User: What is the target, and where does the binder sit on it? These are the sequences.

Target: MTPRDTQRAKVYAAEEFVRTLFDRATERGNRVVDFFGTQLTLPPEGRFGSVAAVQRYVDEVLAHVGADRPLMVRARRGVTAAHYERLDDDATIAVPDGRSTWALRELVVLHEIAHHLSDAEPPHGPDFVATFCGLAEAVMGAEVAYVLRVVYAKEGVR

Starting minibinder, 91 residues: MEEKLKKFEKVKKKLTKFLKEEGYSDIKVYADIKPNKLSVYATAYKPDNTDAVRIVVKIIGKKPSLFLIFGNGKPEFSEEAIERLKKLLKE

This is the structural model for those sequences.
Amino acid sequence: MTPRDTQRAKVYAAEEFVRTLFDRATERGNRVVDFFGTQLTLPPEGRFGSVAAVQRYVDEVLAHVGADRPLMVRARRGVTAAHYERLDDDATIAVPDGRSTWALRELVVLHEIAHHLSDAEPPHGPDFVATFCGLAEAVMGAEVAYVLRVVYAKEGVR
Amino acid sequence: MEEKLKKFEKVKKKLTKFLKEEGYSDIKVYADIKPNKLSVYATAYKPDNTDAVRIVVKIIGKKPSLFLIFGNGKPEFSEEAIERLKKLLKE
């Protein structure tokens, strides 16, 4: 019997809010956002122009955190959003078939890496949330992890 | 400790030099100091626009190495510029 994935919608809503903060920082050119009355400076988010660039990033992040199990990045036709999948012992991030305007973003890729690292059931439970926040801190810095934790808490994510 | 602060200052100078050469301003550099590792984070922006860069350098043992370099939207640095940064970090 598989546990219910009761937090899925809340996790995605929280992460959409976080991505909106990064989009505002980019739009303003000022890097400072108002985050519930607090002024925060956000680092620039990475964006990827190719499957090879995503694969290099994944490899570097896995090496950085000491993970041994490989994670392949593959473009697939008909995919509109990046997602993690596991078939037997093969772990893959499936990404849209890209072009020059391909805009896969760092926060999306880190979310899928966090699935790989936690390998949790349910997929968006507390283990995943803790893993993603820790990963964001290690790769993007303490301010990003702080934002994630606060927004998750406001959305009721545990 | 004192040794990690000295290493941070050396890397900070190198990253600042590189970013100025590449036309960036509003340069901020900070460190995450842990017992067994040092990470140096830099952000910088071009004047009057949203072009930004984020560089992360790791120091494990004696030598810094480039972990990540990102600009808004895509990698903005040429292979020559990246190799120049890597050389500078080794000095």

Reply: The target is a TIGR04338 family metallohydrolase from Actinomycetes. Its site combines loop residues, including Arg31 and Pro43 through Phe48, with helical residues such as Tyr57, Glu60, His64, Glu106 and Val139. The binder meets it mainly through beta strands. All structures and binding changes here come from a computational model, not from measurement. Each trial makes substitutions in the reference, meaning the best binder so far.

User: Is binding preserved, improved or reduced following p.Tyr45Asn and p.Arg54Val?

Reply: Greatly reduced, by prediction. In the reference, Tyr45 rests against target Arg31, while Arg54 forms a salt bridge with target Glu106 and hydrogen bonds to the target backbone at Pro44 and Val139. The variant cannot be placed reliably. Valine's side chain can make none of those polar bonds, a plausible cause, though either substitution could contribute.

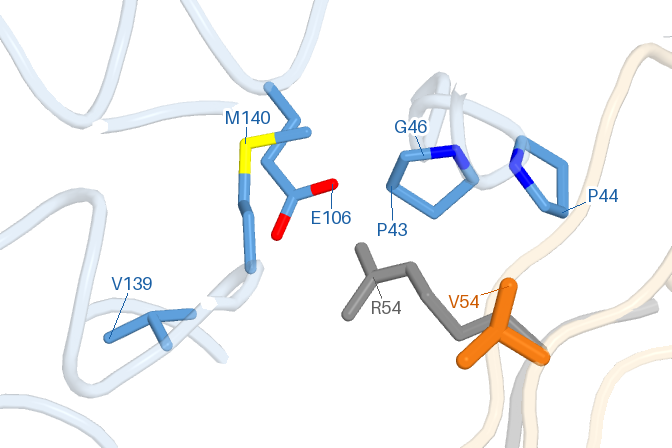
p.Arg54Val overlaid on the earlier pose, with the old side chain gray, the new one orange and target residues, including Pro44, Glu106 and Val139, blue. These views use one predicted model apiece and draw its polar contacts as dashes; the discussion ignores those that don't recur across predictions.

User: Would p.Phe67Leu with p.Phe70Pro make a stronger or weaker binder?

Reply: Stronger, the model predicts, and this becomes the reference. Binder Phe67 touched target Glu60 and His64; leucine also reaches Val61 and Val139, suggesting that a branched hydrophobic side chain fits better between these helices. Binder Phe70 lay against target Gly46, Phe48 and Tyr57, whereas proline only grazes Gly46 and Arg47. Elsewhere, binder Ser65, Ile69 and Gly73 gain contacts with target His64, Tyr57 and Arg47, respectively. Neither substitution can take sole credit.

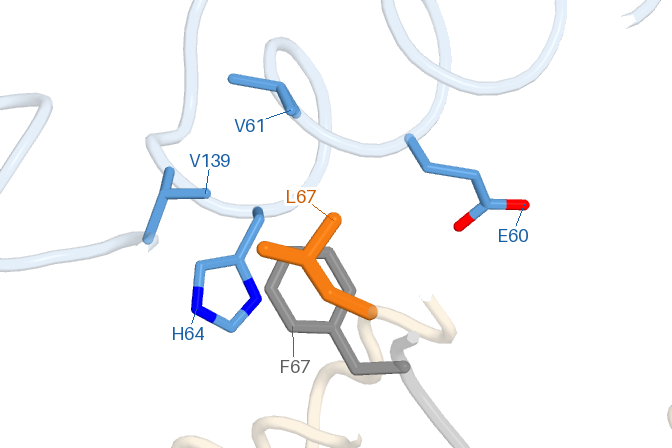
p.Phe67Leu among target Glu60, Val61, His64 and Val139.

User: Does binding survive p.Tyr45Asp and p.Gly73Trp intact?

Reply: No, it is predicted to weaken. Binder Tyr45 hydrogen bonded to target Arg31 and lay against it and Pro44; aspartate offers just a salt bridge to Arg31. Binder Trp73 leans on target Arg47 and Phe48 but loses glycine's backbone hydrogen bond to Arg47. The new contacts apparently do not repay the losses.

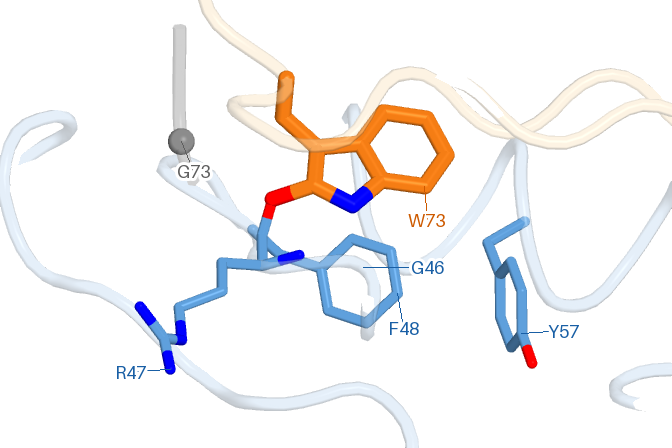
p.Gly73Trp beside target Gly46, Arg47, Phe48 and Tyr57.

User: Do p.Tyr41Trp and p.Gly71Ala preserve, improve or reduce binding?

Reply: They improve predicted binding, and both are carried forward. Binder Tyr41 hydrogen bonded to the backbone of target Glu137 and touched Gly141; the broader tryptophan ring spreads over target Ala138 through Gly141, at the end of a helix. Binder Gly71 only skimmed target Glu45 through Arg47, while alanine settles against Pro44. Added packing at either position could explain the gain.

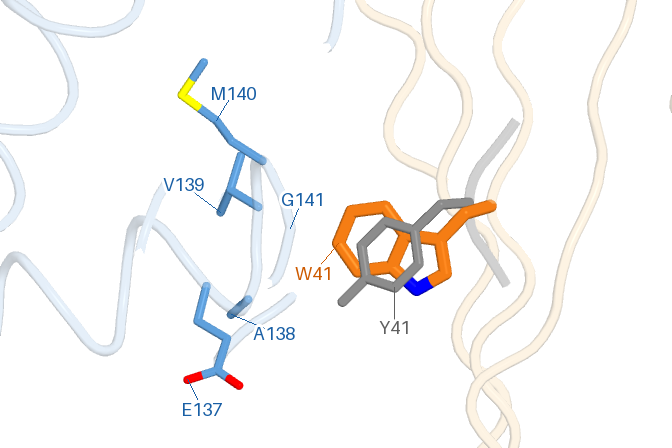
p.Tyr41Trp next to target Glu137 through Gly141.

User: If p.Arg54Gly were made alone, would the binder be stronger or weaker?

Reply: Far weaker in the prediction. Glycine removes the side chain that paired with target Glu106, bonded to the backbone of Pro44 and Val139, and lay against Met140. No dependable binding arrangement remains. This isolates binder Arg54, which probably anchors the complex by reaching acidic and backbone oxygens on separate parts of the target.

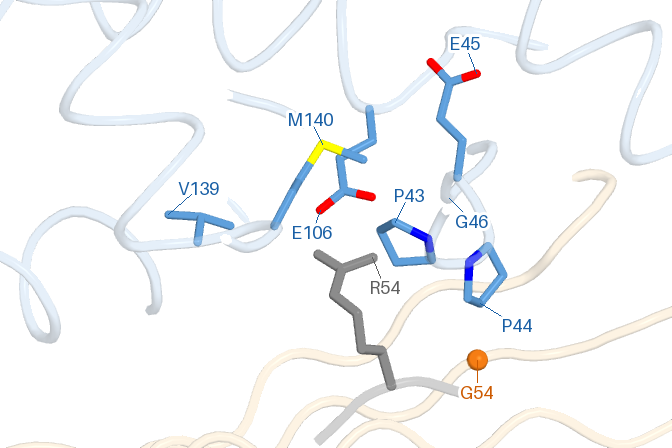
p.Arg54Gly with target Pro44, Glu106, Val139 and Met140.

User: Does binding hold up under p.Tyr45Ile and p.Leu67Gln?

Reply: No, computed binding falls sharply. Binder Tyr45 covered target Arg31 and Pro44, and binder Leu67 nestled among target Glu60, Val61, His64 and Val139. The variant's placement is uncertain. Burying a polar amide beside valines is likely costly, but losing the aromatic ring may matter too.

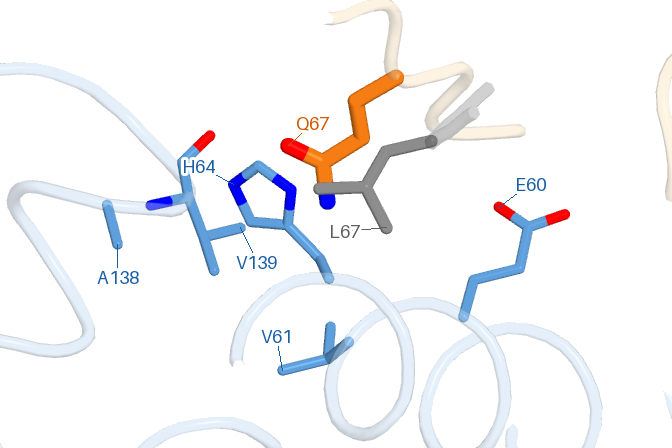
p.Leu67Gln among target Glu60, Val61, His64 and Val139.

User: Is binding preserved, improved or reduced after p.Ala52Tyr and p.Gly73Asp?

Reply: Much reduced, as modelled. Binder Tyr52 touches target Pro44, as alanine already did. Binder Asp73 trades the backbone bond with target Arg47 for hydrogen bonds to the Gly49 and Ser50 backbone and packing against Gly49 and Ala53. Meanwhile, binder Asp26 loses its salt bridge to target Arg31, binder Trp41 leaves target Val139 and Met140, and binder Asp32 nears the like-charged target Glu137. Local gains seem to come at the expense of the wider fit.

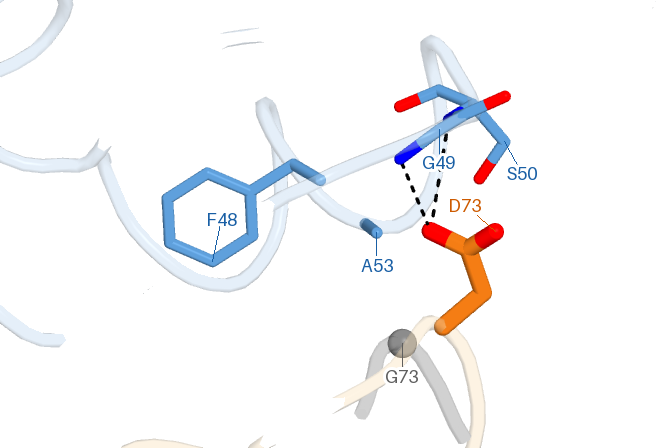
p.Gly73Asp near target Phe48, Gly49, Ser50 and Ala53, with the old binder overlaid on the new pose.

User: Would you call the binder stronger or weaker with p.Leu67Asn and p.Gly73Glu?

Reply: Much weaker, according to the model, which finds no convincing way to dock it. Asparagine puts a polar group where binder Leu67 met target Val61 and Val139. Glutamate may disfavor the loop shape that let binder Gly73 bond to target Arg47. The two effects cannot be separated here.

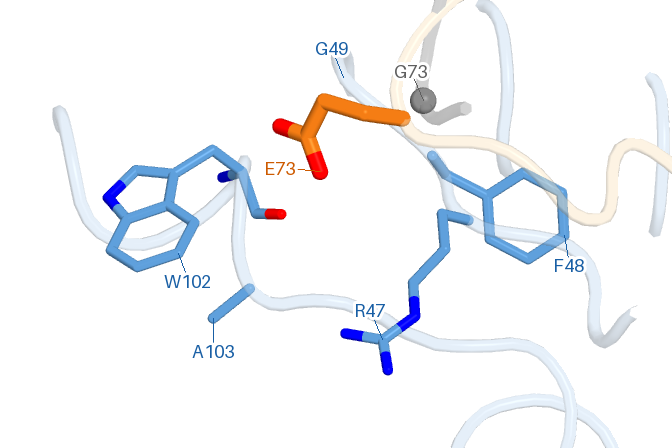
p.Gly73Glu overlaid on the earlier pose, near target Arg47, Phe48, Gly49, Trp102 and Ala103.

User: Does binding come through p.Asp26Tyr and p.Pro70His intact?

Reply: No, it is expected to weaken. Binder Tyr26 finds no lasting contact to replace aspartate's salt bridge with target Arg31. Binder His70 gains a backbone hydrogen bond with target Arg47, which proline only brushed, but binder Tyr45 comes off target Pro44 and binder Asn49 loses its bond to target Gly29. Those losses may outweigh the new bond.

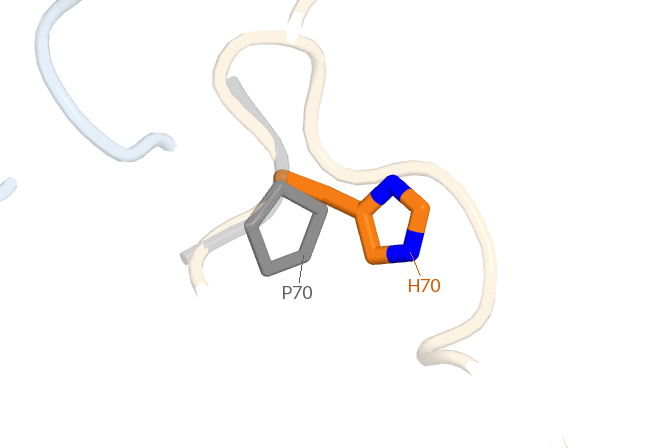
p.Pro70His, with no target residue near enough to be drawn.

User: Does p.Ala71Tyr preserve, improve or reduce binding?

Reply: It reduces predicted binding. Alanine sat against target Pro44; tyrosine lies against Glu45 instead, and binder Trp41 loses touch with target Val139 and Met140. The bulky ring probably disturbs how the binder seats, suggesting that this loop position suits a small residue.

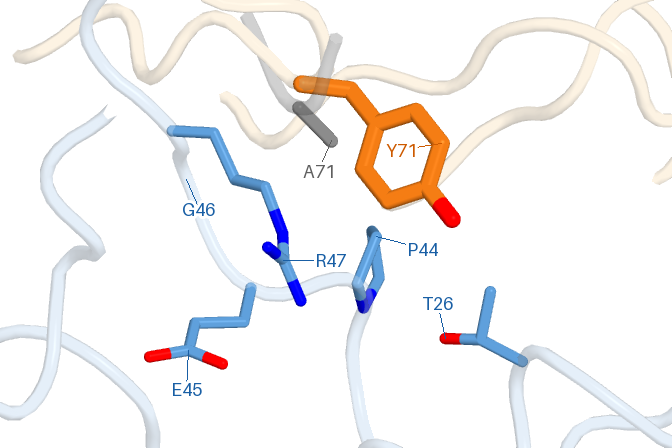
p.Ala71Tyr beside target Thr26 and Pro44 through Arg47.

User: Would p.Ala52Tyr with p.Ala71Leu give a stronger or weaker binder?

Reply: A far weaker one is predicted. Both binder alanines contacted target Pro44, and with both enlarged there is no trustworthy bound structure. Crowding around that proline is a reasonable guess, without telling us which substitution matters more.

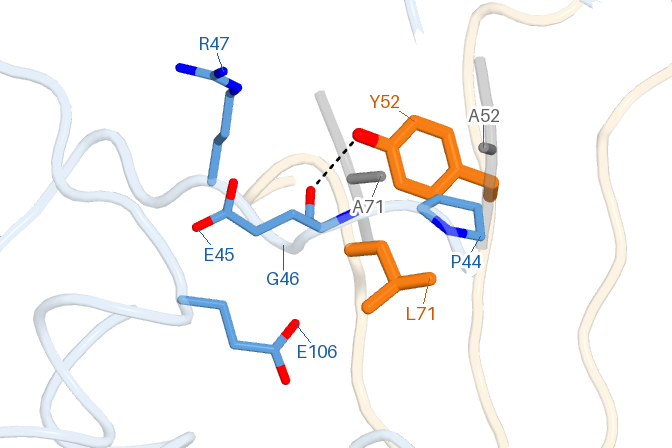
p.Ala71Leu and p.Ala52Tyr with target Pro44 through Arg47 and Glu106.

User: Does binding survive p.Trp41Tyr and p.Asn49Lys?

Reply: Yes, computed binding is about the same, and the reference stays as it is. Binder Tyr41 only skims the helix end that tryptophan covered, and binder Lys49 drops asparagine's hydrogen bond to the backbone of target Gly29. The contacts do not explain why this costs so little, and they caution against crediting the earlier gain to tryptophan alone.

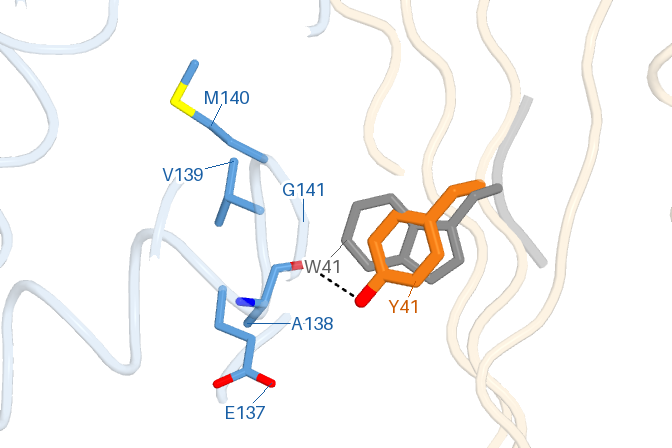
p.Trp41Tyr next to target Glu137 through Gly141.

User: Is binding preserved, improved or reduced following p.Asn49Ser and p.Ala52Trp?

Reply: Improved in the model, making this the reference. Binder Ser49 gives up the bond to target Gly29, while binder Trp52 extends alanine's contact with target Pro44 along Glu45 and Gly46. The binder also shifts: its Trp41 exchanges packing against target Val139 and Met140 for hydrogen bonds to the Glu137 and Ala138 backbone, its Leu67 leaves target Val61, and its Asp32 approaches target Glu137.

A broad ring lying along the target loop plausibly helps, although it is not tested alone. Tyrosine at binder position 52 appeared in much poorer variants, but with different partner substitutions, so size alone does not explain those results.

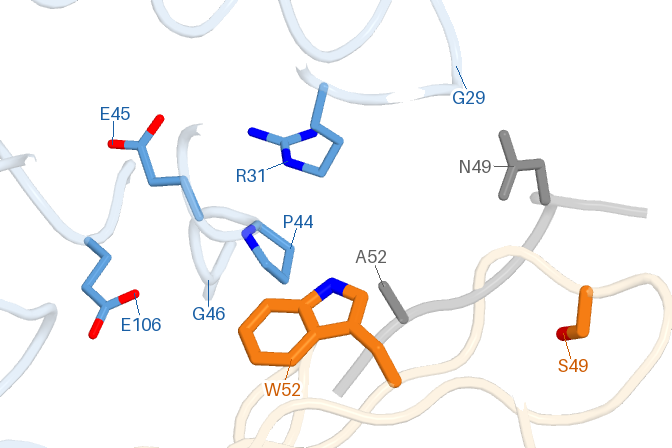
p.Ala52Trp and p.Asn49Ser with target Gly29, Arg31 and Pro44 through Gly46.

User: If p.Pro70Phe restored the original residue, would the result be stronger or weaker?

Reply: Stronger, by prediction, so phenylalanine joins the reference. Both residues make only glancing contact with target Phe48, so the contacts offer no explanation. Phenylalanine generally suits a beta strand better than proline and may steady this one. The result also hints that the earlier pair improved despite its proline, though the surroundings have since changed.

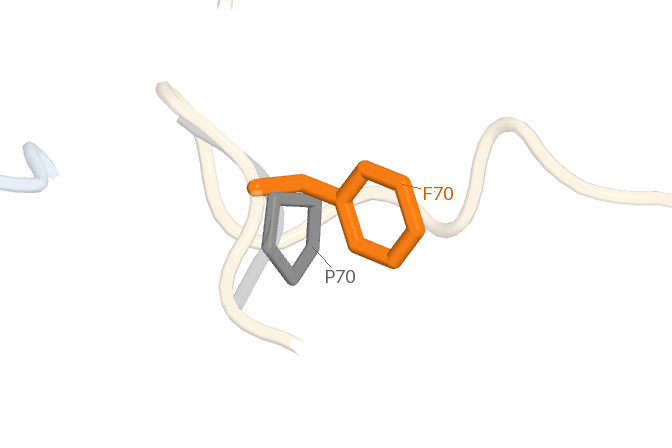
p.Pro70Phe, with no target residue within drawing distance.

User: Does binding stay intact with p.Trp41Val?

Reply: No, modelled binding weakens. Tryptophan hydrogen bonded to the backbone of target Glu137 and Ala138 and rested against Gly141, while valine keeps no consistent contact. It is probably too short, and its side chain has no hydrogen bond donor, which tryptophan and tyrosine both provide.

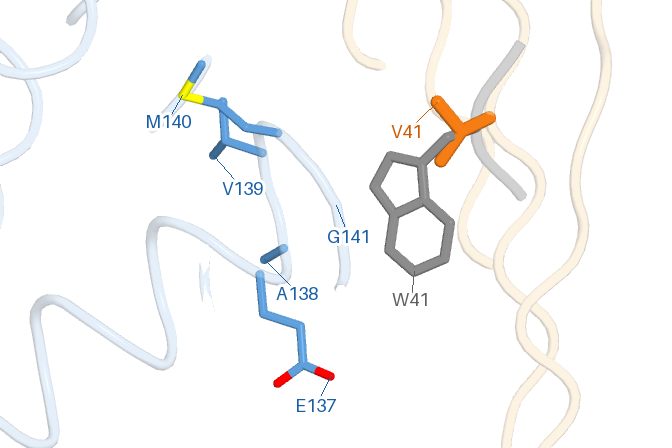
p.Trp41Val facing target Glu137 through Gly141.

User: Do p.Arg54Tyr and p.Leu67Tyr leave binding preserved, improved or reduced?

Reply: Severely reduced, the model predicts, with no reliable placement. Tyrosine cannot reproduce the salt bridge from binder Arg54 to target Glu106. It may also be too large and polar to replace binder Leu67, which in this reference again touches target Val61 along with Glu60, His64 and Val139. Either change could be responsible.

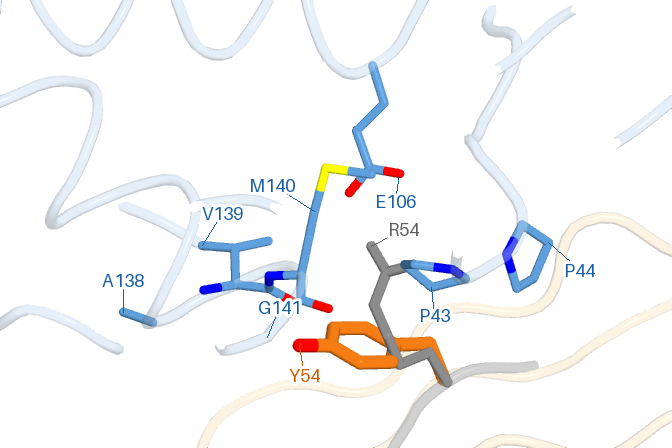
p.Arg54Tyr overlaid on the earlier pose, with target Pro44, Glu106, Val139 and Met140.

User: Would p.Trp41Tyr with p.Trp52Ala be stronger or weaker?

Reply: Far weaker, as computed. Binder Tyr41 keeps the contacts with target Glu137 and Gly141 but lacks the bond to Ala138. Binder Ala52 retains target Pro44 while uncovering Glu45 and Gly46. Binder Gly73 also loses a hydrogen bond to target Arg56, and new contacts from binder Tyr45 to target Arg31 and binder Arg54 to target Pro43 do not compensate. Since Tyr41 was tolerated in an earlier binder, losing Trp52 is the likelier cause, though that remains an inference.

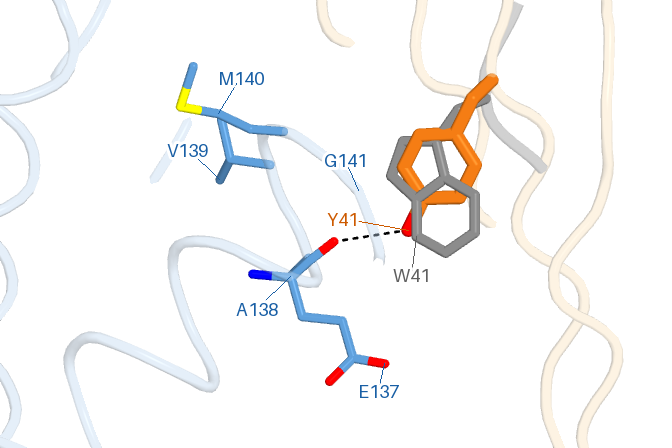
p.Trp41Tyr alongside target Glu137 through Gly141.

User: Which design comes out best overall?

Reply: The reference reached with p.Pro70Phe, which is predicted to bind far better than the start. It carries p.Tyr41Trp, p.Asn49Ser, p.Ala52Trp, p.Phe67Leu and p.Gly71Ala, with position 70 back to its original phenylalanine.

Final sequence: MEEKLKKFEKVKKKLTKFLKEEGYSDIKVYADIKPNKLSVWATAYKPDSTDWVRIVVKIIGKKPSLLLIFANGKPEFSEEAIERLKKLLKE

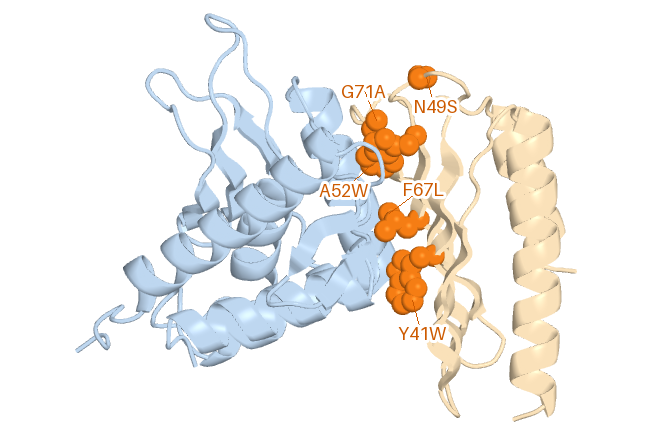
The whole final complex, with the target pale blue, the binder pale orange and side chains that differ from the start as orange spheres.

User: What does this target want from a binder?

Reply: The predictions most clearly favor arginine at binder position 54, joining target Glu106 to the backbone of Pro44 and Val139. They also favor a large aromatic hydrogen bond donor at binder position 41, by target Glu137 and Ala138. Paired substitutions point to leucine at binder position 67, against target Val61, His64 and Val139, and tryptophan at binder position 52, along target Pro44 through Gly46.

Around these, the preferred binder has Phe70 rather than proline in its strand and a small Ala71, whose backbone ends up hydrogen bonded to target Arg47. It also keeps Tyr45 and Gly73, although their replacements appear only in pairs.

The predictions argue against removing the binder's Arg54, shrinking position 41 to valine or adding bulk at 71, and, less directly, against polar side chains at 67. They favor judging a substitution by the whole interface, since a new local contact can come with losses elsewhere.